Scientist: How does a nanobody grip a site that mixes bulky aromatic and aliphatic side chains with polar groups needing hydrogen-bond partners? The target is fatty acid binding protein 6 from Percomorphaceae.

Its sequence is: MKFAGKYELESQSNYEEFLEAIDLVNAKTEHKVVTEVVQDGNDFTWTQSIPNWSWTNKFTVGQECELLTMKNIKFKALVTLENGKLSIPFPQYLFTAEIIDDKLVMTCVTPGEKGVTFRRVNKRI

The starting nanobody is: QLQLVESGGGLVQAGGSMRLSCAASRNIDDYQMGWHRQAPGKQRELVAKIADDDTDYADSVKGRFTISRDNTKNTVYLQMNSLKVEDTAVYYCAAASFALYYVYWGQGTQVTVSS

Colleague: It has to cover greasy surface without stranding those polar groups. All the structures and binding effects we discuss are computed, not measured. Numbering runs sequentially along each chain, not by an antibody scheme. Each mutant is compared with the template, the best design so far.

Scientist: Rate M to V at position 33, A to L at 99 and Y to L at 101 for affinity.

Colleague: Negative, the prediction says. In the template, binder Y101 lies against target Y15, V33, I50 and R120, hydrogen-bonding to the arginine. Binder A99 touches target L24 and M70, while binder M33 only grazes target W53. Losing the ring or crowding position 99 could hurt, but the mutant has no reliable placement to inspect.

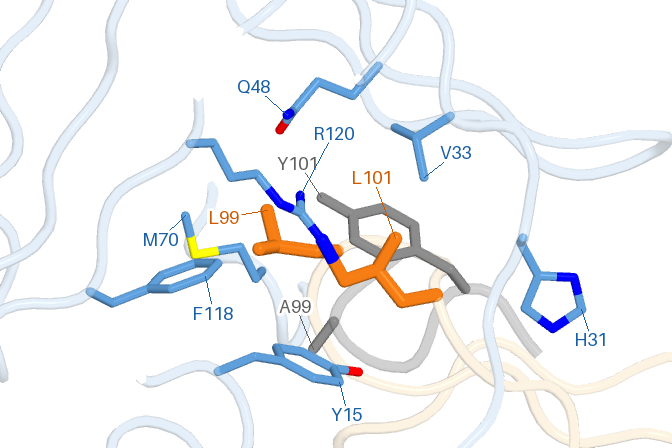
Y to L at 101 and A to L at 99, old side chains gray and new orange, with target residues including Y15, M70 and R120 in blue. Here and below, any dashes link polar atoms that lie close in one sampled model; the description keeps to bonds found in a majority of the models.

Scientist: Is D to Y at position 30, with F to Q at 98, good or bad news?

Colleague: Good news: predicted binding rises, and this becomes the template. Binder Y30 keeps the aspartate's contact with target K71 and also reaches I73. Binder Q98 rests against target W55 and M70 as phenylalanine does, but its amide adds a hydrogen bond to target Q48. Either gain might be responsible.

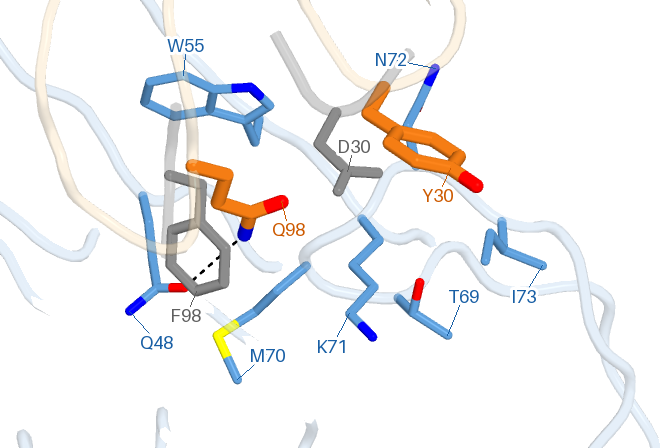
F to Q at 98 and D to Y at 30, with target Q48, W55, K71 and I73.

Scientist: What's the verdict on A to W at position 94 and L to I at 100?

Colleague: Unfavorable: much weaker predicted binding. Binder A94 sits against target W53, and binder L100 against target A27. Tryptophan may not fit where a methyl group does, though no trustworthy complex emerges to confirm that.

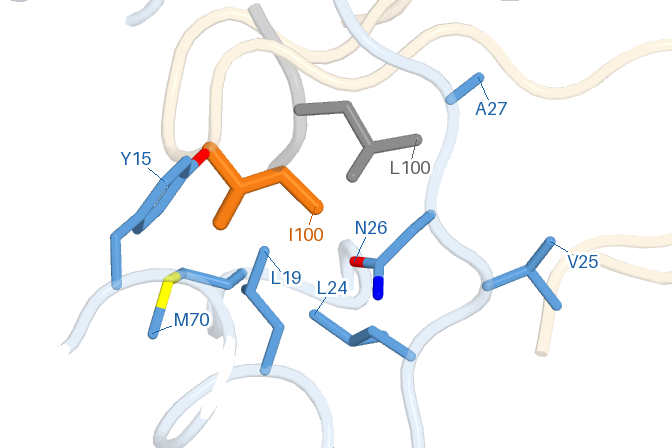
L to I at 100, with target L19, N26 and A27.

Scientist: What affinity change is expected from D to R at position 29, D to S at 52 and Y to W at 101?

Colleague: A large increase, so all three carry forward. Binder position 29 keeps its backbone hydrogen bond to target N72. Binder S52 bonds to that asparagine through its backbone and touches target K74, and the binder's Y31 backbone joins in on the asparagine. Binder W101 still covers target V33, Q48, I50 and W55, but loses the template tyrosine's bond to Q48 and contact with R120. The richer network around target N72 may matter as much as the bigger ring.

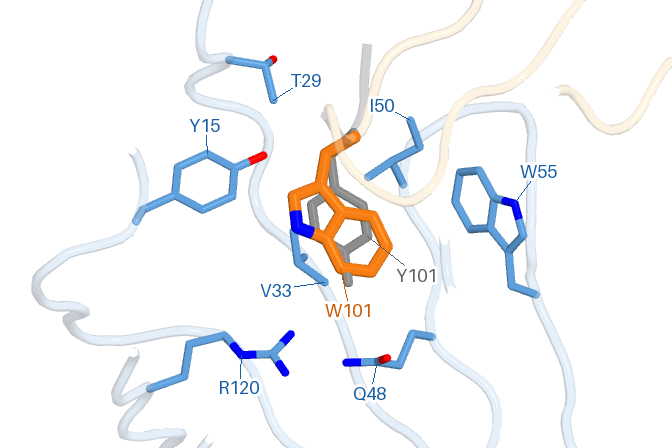
Y to W at 101, with target V33, Q48, I50 and W55.

Scientist: How does Y to L at position 30, with A to R at 99, stack up against the template?

Colleague: Far behind in predicted binding, with no dependable pose. Binder Y30 covers target K71 and I73, while binder A99 nestles against target M70, its backbone bonded to target Y15. A long, charged arginine plausibly suits that greasy spot poorly.

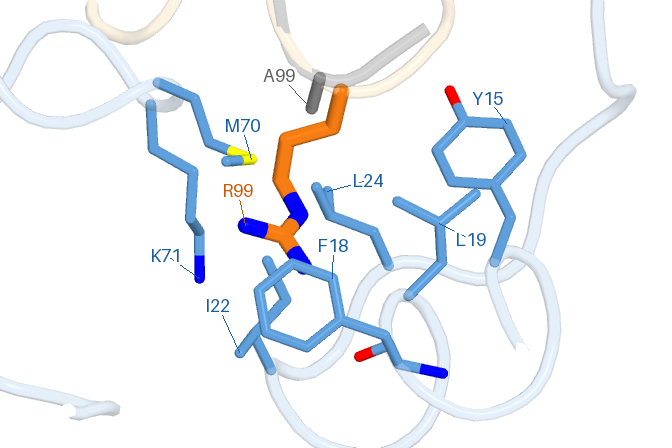
A to R at 99, overlaid on the template's pose, with target Y15, L24 and M70.

Scientist: How would you rate K to H at position 49 and A to S at 96?

Colleague: Strongly negative, as computed. Binder K49 lies along target W53 and bonds to the target's S54 backbone, while binder A96 touches target W53 and W55. Histidine may lack lysine's reach, and serine brings polarity to the rings, but the mutant's geometry is uncertain.

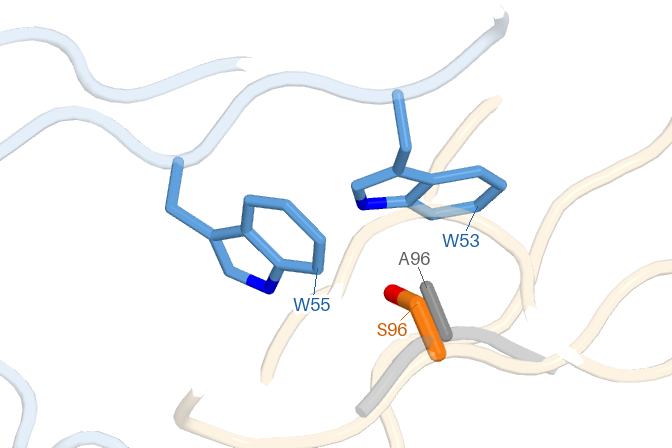
A to S at 96, overlaid on the template's pose, with target W53 and W55.

Scientist: What's the news on Q to H at position 32, G to A at 34 and S to L at 97?

Colleague: Bad: predicted binding suffers greatly. Binder Q32 hydrogen-bonds to target W53 and contacts both that ring and W55. Binder G34 and S97 just brush these tryptophans. Extra bulk might disturb the fit, though the mutant cannot be placed reliably.

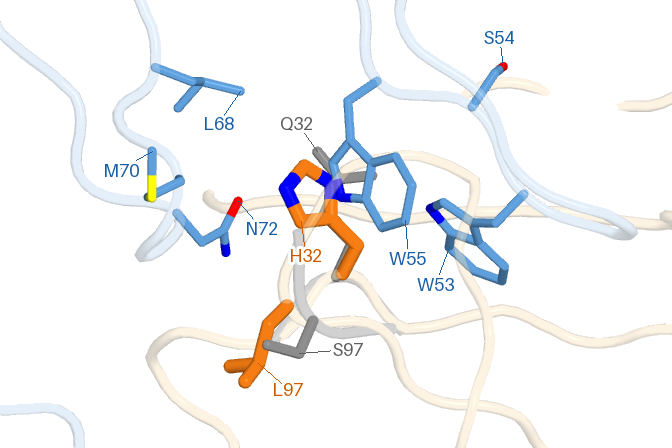
Q to H at 32 and S to L at 97, overlaid on the template's pose, with target W53 and W55.

Scientist: And the verdict on Q to F at position 98 with A to L at 99?

Colleague: Unfavorable: modelled binding is far weaker, without a convincing complex. Phenylalanine cannot make binder Q98's hydrogen bond to target Q48, and leucine adds bulk beside target M70. Either could contribute.

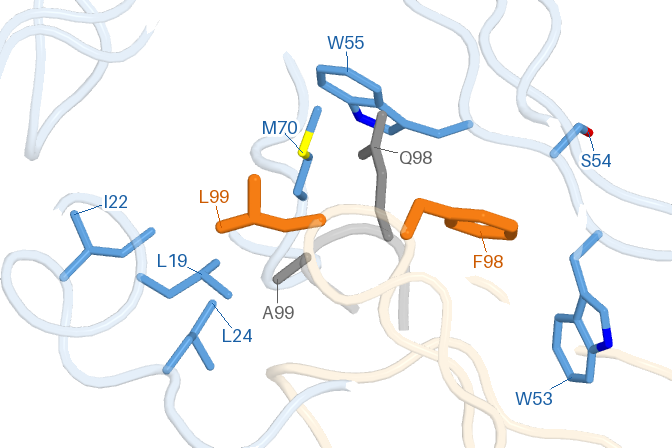
A to L at 99 and Q to F at 98, with target L24, W55 and M70.

Scientist: What change is expected from Q to E at position 32, L to R at 100 and W to Y at 101?

Colleague: A large decrease in predicted affinity. Yet binder E32 bonds to target W53 and now W55, and binder Y101 adds bonds to target Q48 and R120. Binder position 100 shifts from target L19 and N26 to A27 and the E30 backbone, while binder Y30 loses target I73. The contacts don't readily explain the drop; stripping water from two new charges may be costly.

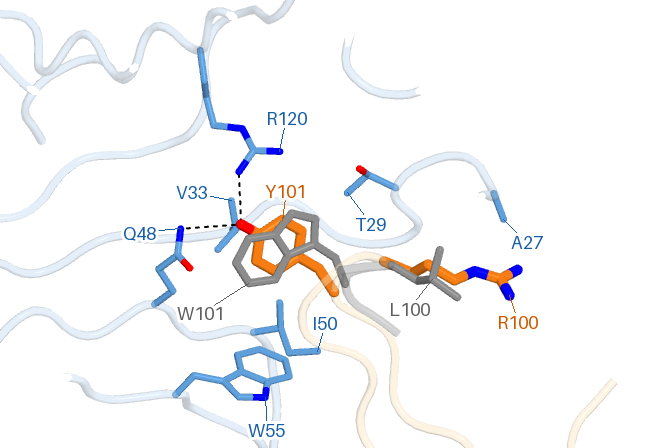
W to Y at 101 and L to R at 100, with target A27, Q48 and R120.

Scientist: How does W to Y at position 101, with Y to H at 102, compare?

Colleague: Ahead on predicted binding, making it the new template. Binder Y101 keeps target V33 and I50, trading Q48 and W55 for Y15. Binder position 102 only skims the target with either side chain. The contacts offer no clear cause, but tyrosine at 101 seems unlikely to explain the previous mutant's fall by itself.

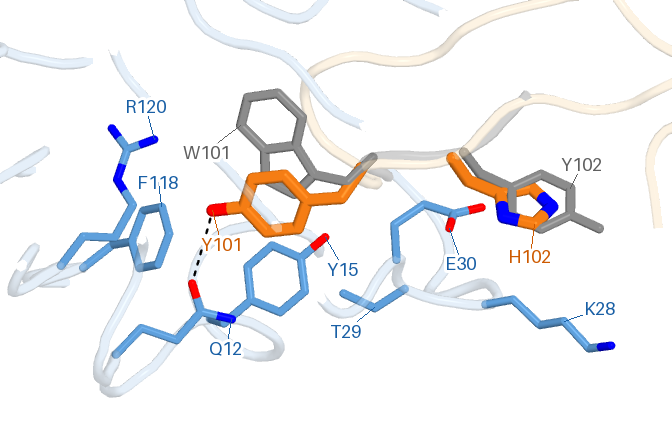
W to Y at 101 and Y to H at 102, with target Y15, T29 and R120.

Scientist: Rate Q to L at position 32, G to W at 34 and H to E at 102.

Colleague: Very negative, by prediction, with no settled pose. Leucine cannot keep binder Q32's hydrogen bond to target W53, and tryptophan at binder position 34 may crowd that same ring. Binder H102 has only a faint contact with target I50 to lose.

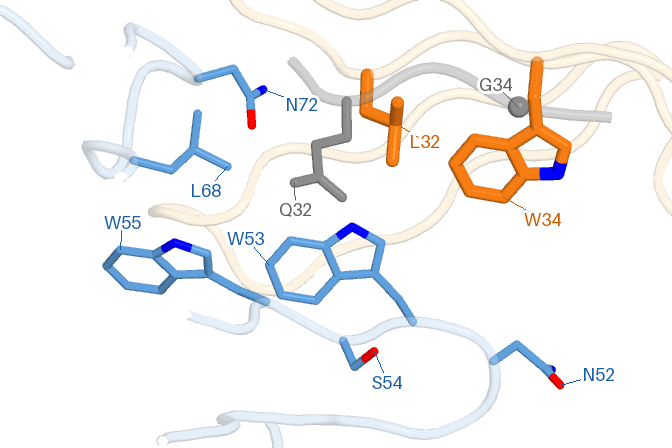
Q to L at 32 and G to W at 34, with target W53 and W55.

Scientist: Good or bad news for Y to W at position 30, S to E at 52 and A to S at 96?

Colleague: Bad: computed binding weakens. Binder W30 keeps target K71 and gains a backbone bond to N72, but loses I73. Binder E52 still touches target K74, yet both it and binder Y31 lose their backbone bonds to target N72. Binder S96 adds hydrogen bonds to target W53 and W55, apparently without compensating.

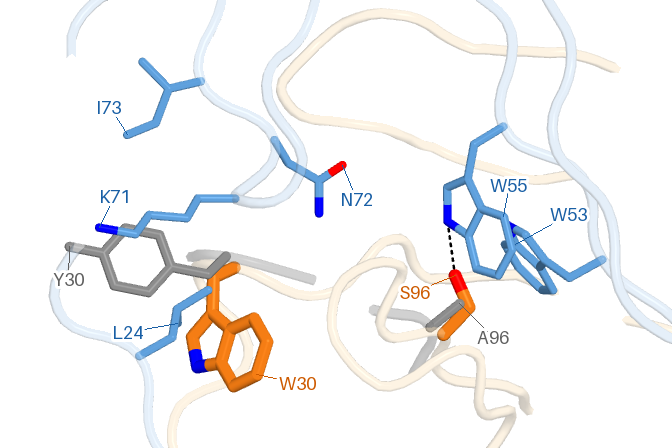
Y to W at 30 and A to S at 96, with target W53, W55, K71 and I73.

Scientist: Your verdict on R to Q at position 29, Q to L at 98 and Y to L at 101?

Colleague: Unfavorable: far weaker in the model. Binder Q29 retains the backbone bond to target N72. Binder L98 touches target Q48 but cannot hydrogen-bond to it. Binder L101 keeps target V33, leaving Y15 and I50 for T29 and the E30 backbone. Greasiness alone seems a poor substitute for the amide and the ring.

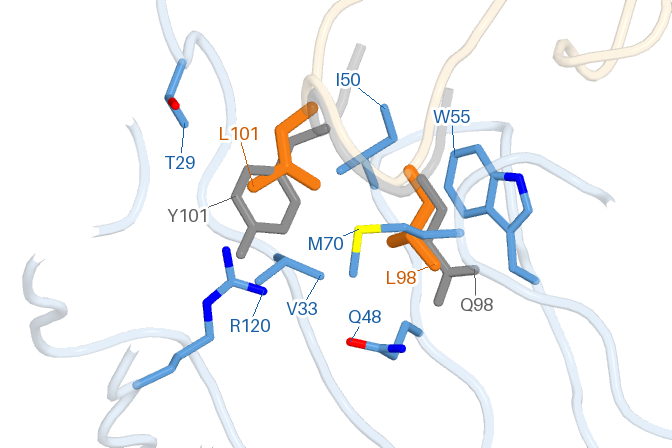
Y to L at 101 and Q to L at 98, with target V33, Q48, I50 and W55.

Scientist: What is expected of A to L at position 99 with H to E at 102?

Colleague: A large drop in predicted affinity. Binder L99 preserves alanine's backbone bond to target Y15 and contact with M70, and binder position 102 stays peripheral. These contacts leave the result unexplained.

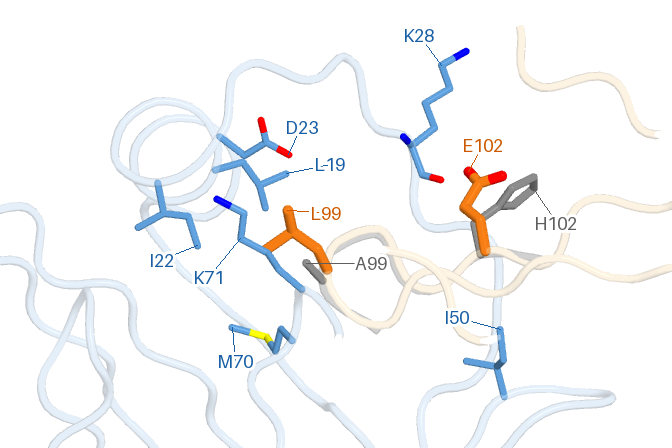
A to L at 99 and H to E at 102, with target L19, I50 and M70.

Scientist: Where do A to Y at position 51, L to I at 100 and Y to R at 101 leave us?

Colleague: Roughly level in predicted binding, so the template stays. Binder Y51 and I100 firm up glancing contacts with target L68 and A27, respectively. Binder R101 gives up target Y15 and I50 and bonds to target Q12, T29 and the H31 backbone, but approaches the target's positive R120. Gains and losses may cancel.

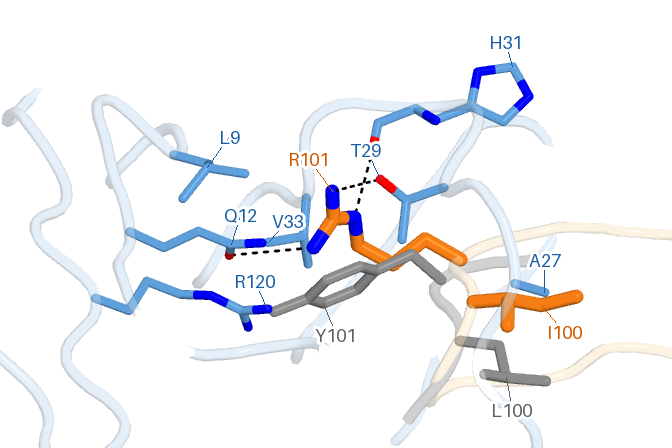
Y to R at 101 and L to I at 100, with target Q12, A27, T29 and R120.

Scientist: Rate R to K at position 29, S to P at 52 and Y to I at 104.

Colleague: Strongly negative, the model suggests. Binder positions 29, 31 and 52 lose their backbone bonds to target N72, although binder Y30 gains one. Proline has no backbone NH and restricts the loop's shape, which may unsettle this network. Binder position 104 makes no consistent contact either way.

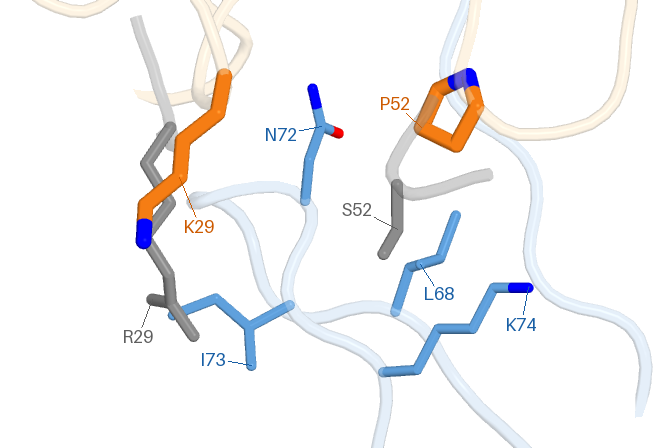
S to P at 52 and R to K at 29, with target N72 and K74.

Scientist: Which design comes out best overall?

Colleague: The current template, predicted to bind far better than the start. Its mutations are D to R at position 29, D to Y at 30, D to S at 52, F to Q at 98 and Y to H at 102.

Its sequence is: QLQLVESGGGLVQAGGSMRLSCAASRNIRYYQMGWHRQAPGKQRELVAKIASDDTDYADSVKGRFTISRDNTKNTVYLQMNSLKVEDTAVYYCAAASQALYHVYWGQGTQVTVSS

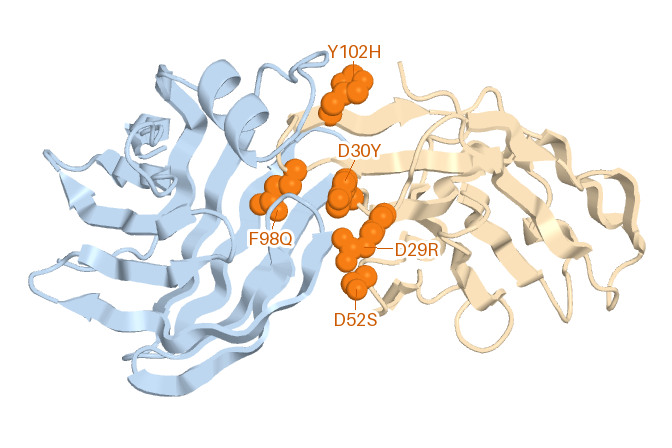
The final complex, target pale blue and binder pale orange, with side chains that differ from the start as orange spheres.

Scientist: So what does this target want from a binder?

Colleague: The predictions favor surrounding the target's W53 and W55 pair with a neutral amide at binder position 32, a long lysine at 49 and a small alanine at 96. Target N72 takes backbone bonds from binder positions 29, 31 and 52, so loop shape probably matters there. Nearby, binder Y30 covers target K71 and I73, and binder D53 forms a salt bridge with target K74.

In CDR3, they favor glutamine at 98 to partner target Q48, alanine at 99 beside target M70, and an aromatic ring at 101 against target V33 and I50, although arginine holds level in one combination.

They disfavor enlarging binder positions 34, 94 or 99, replacing Q32, and placing proline at 52, serine at 96 or leucine at 101. Each of those mutations comes with others, so individual blame remains an inference.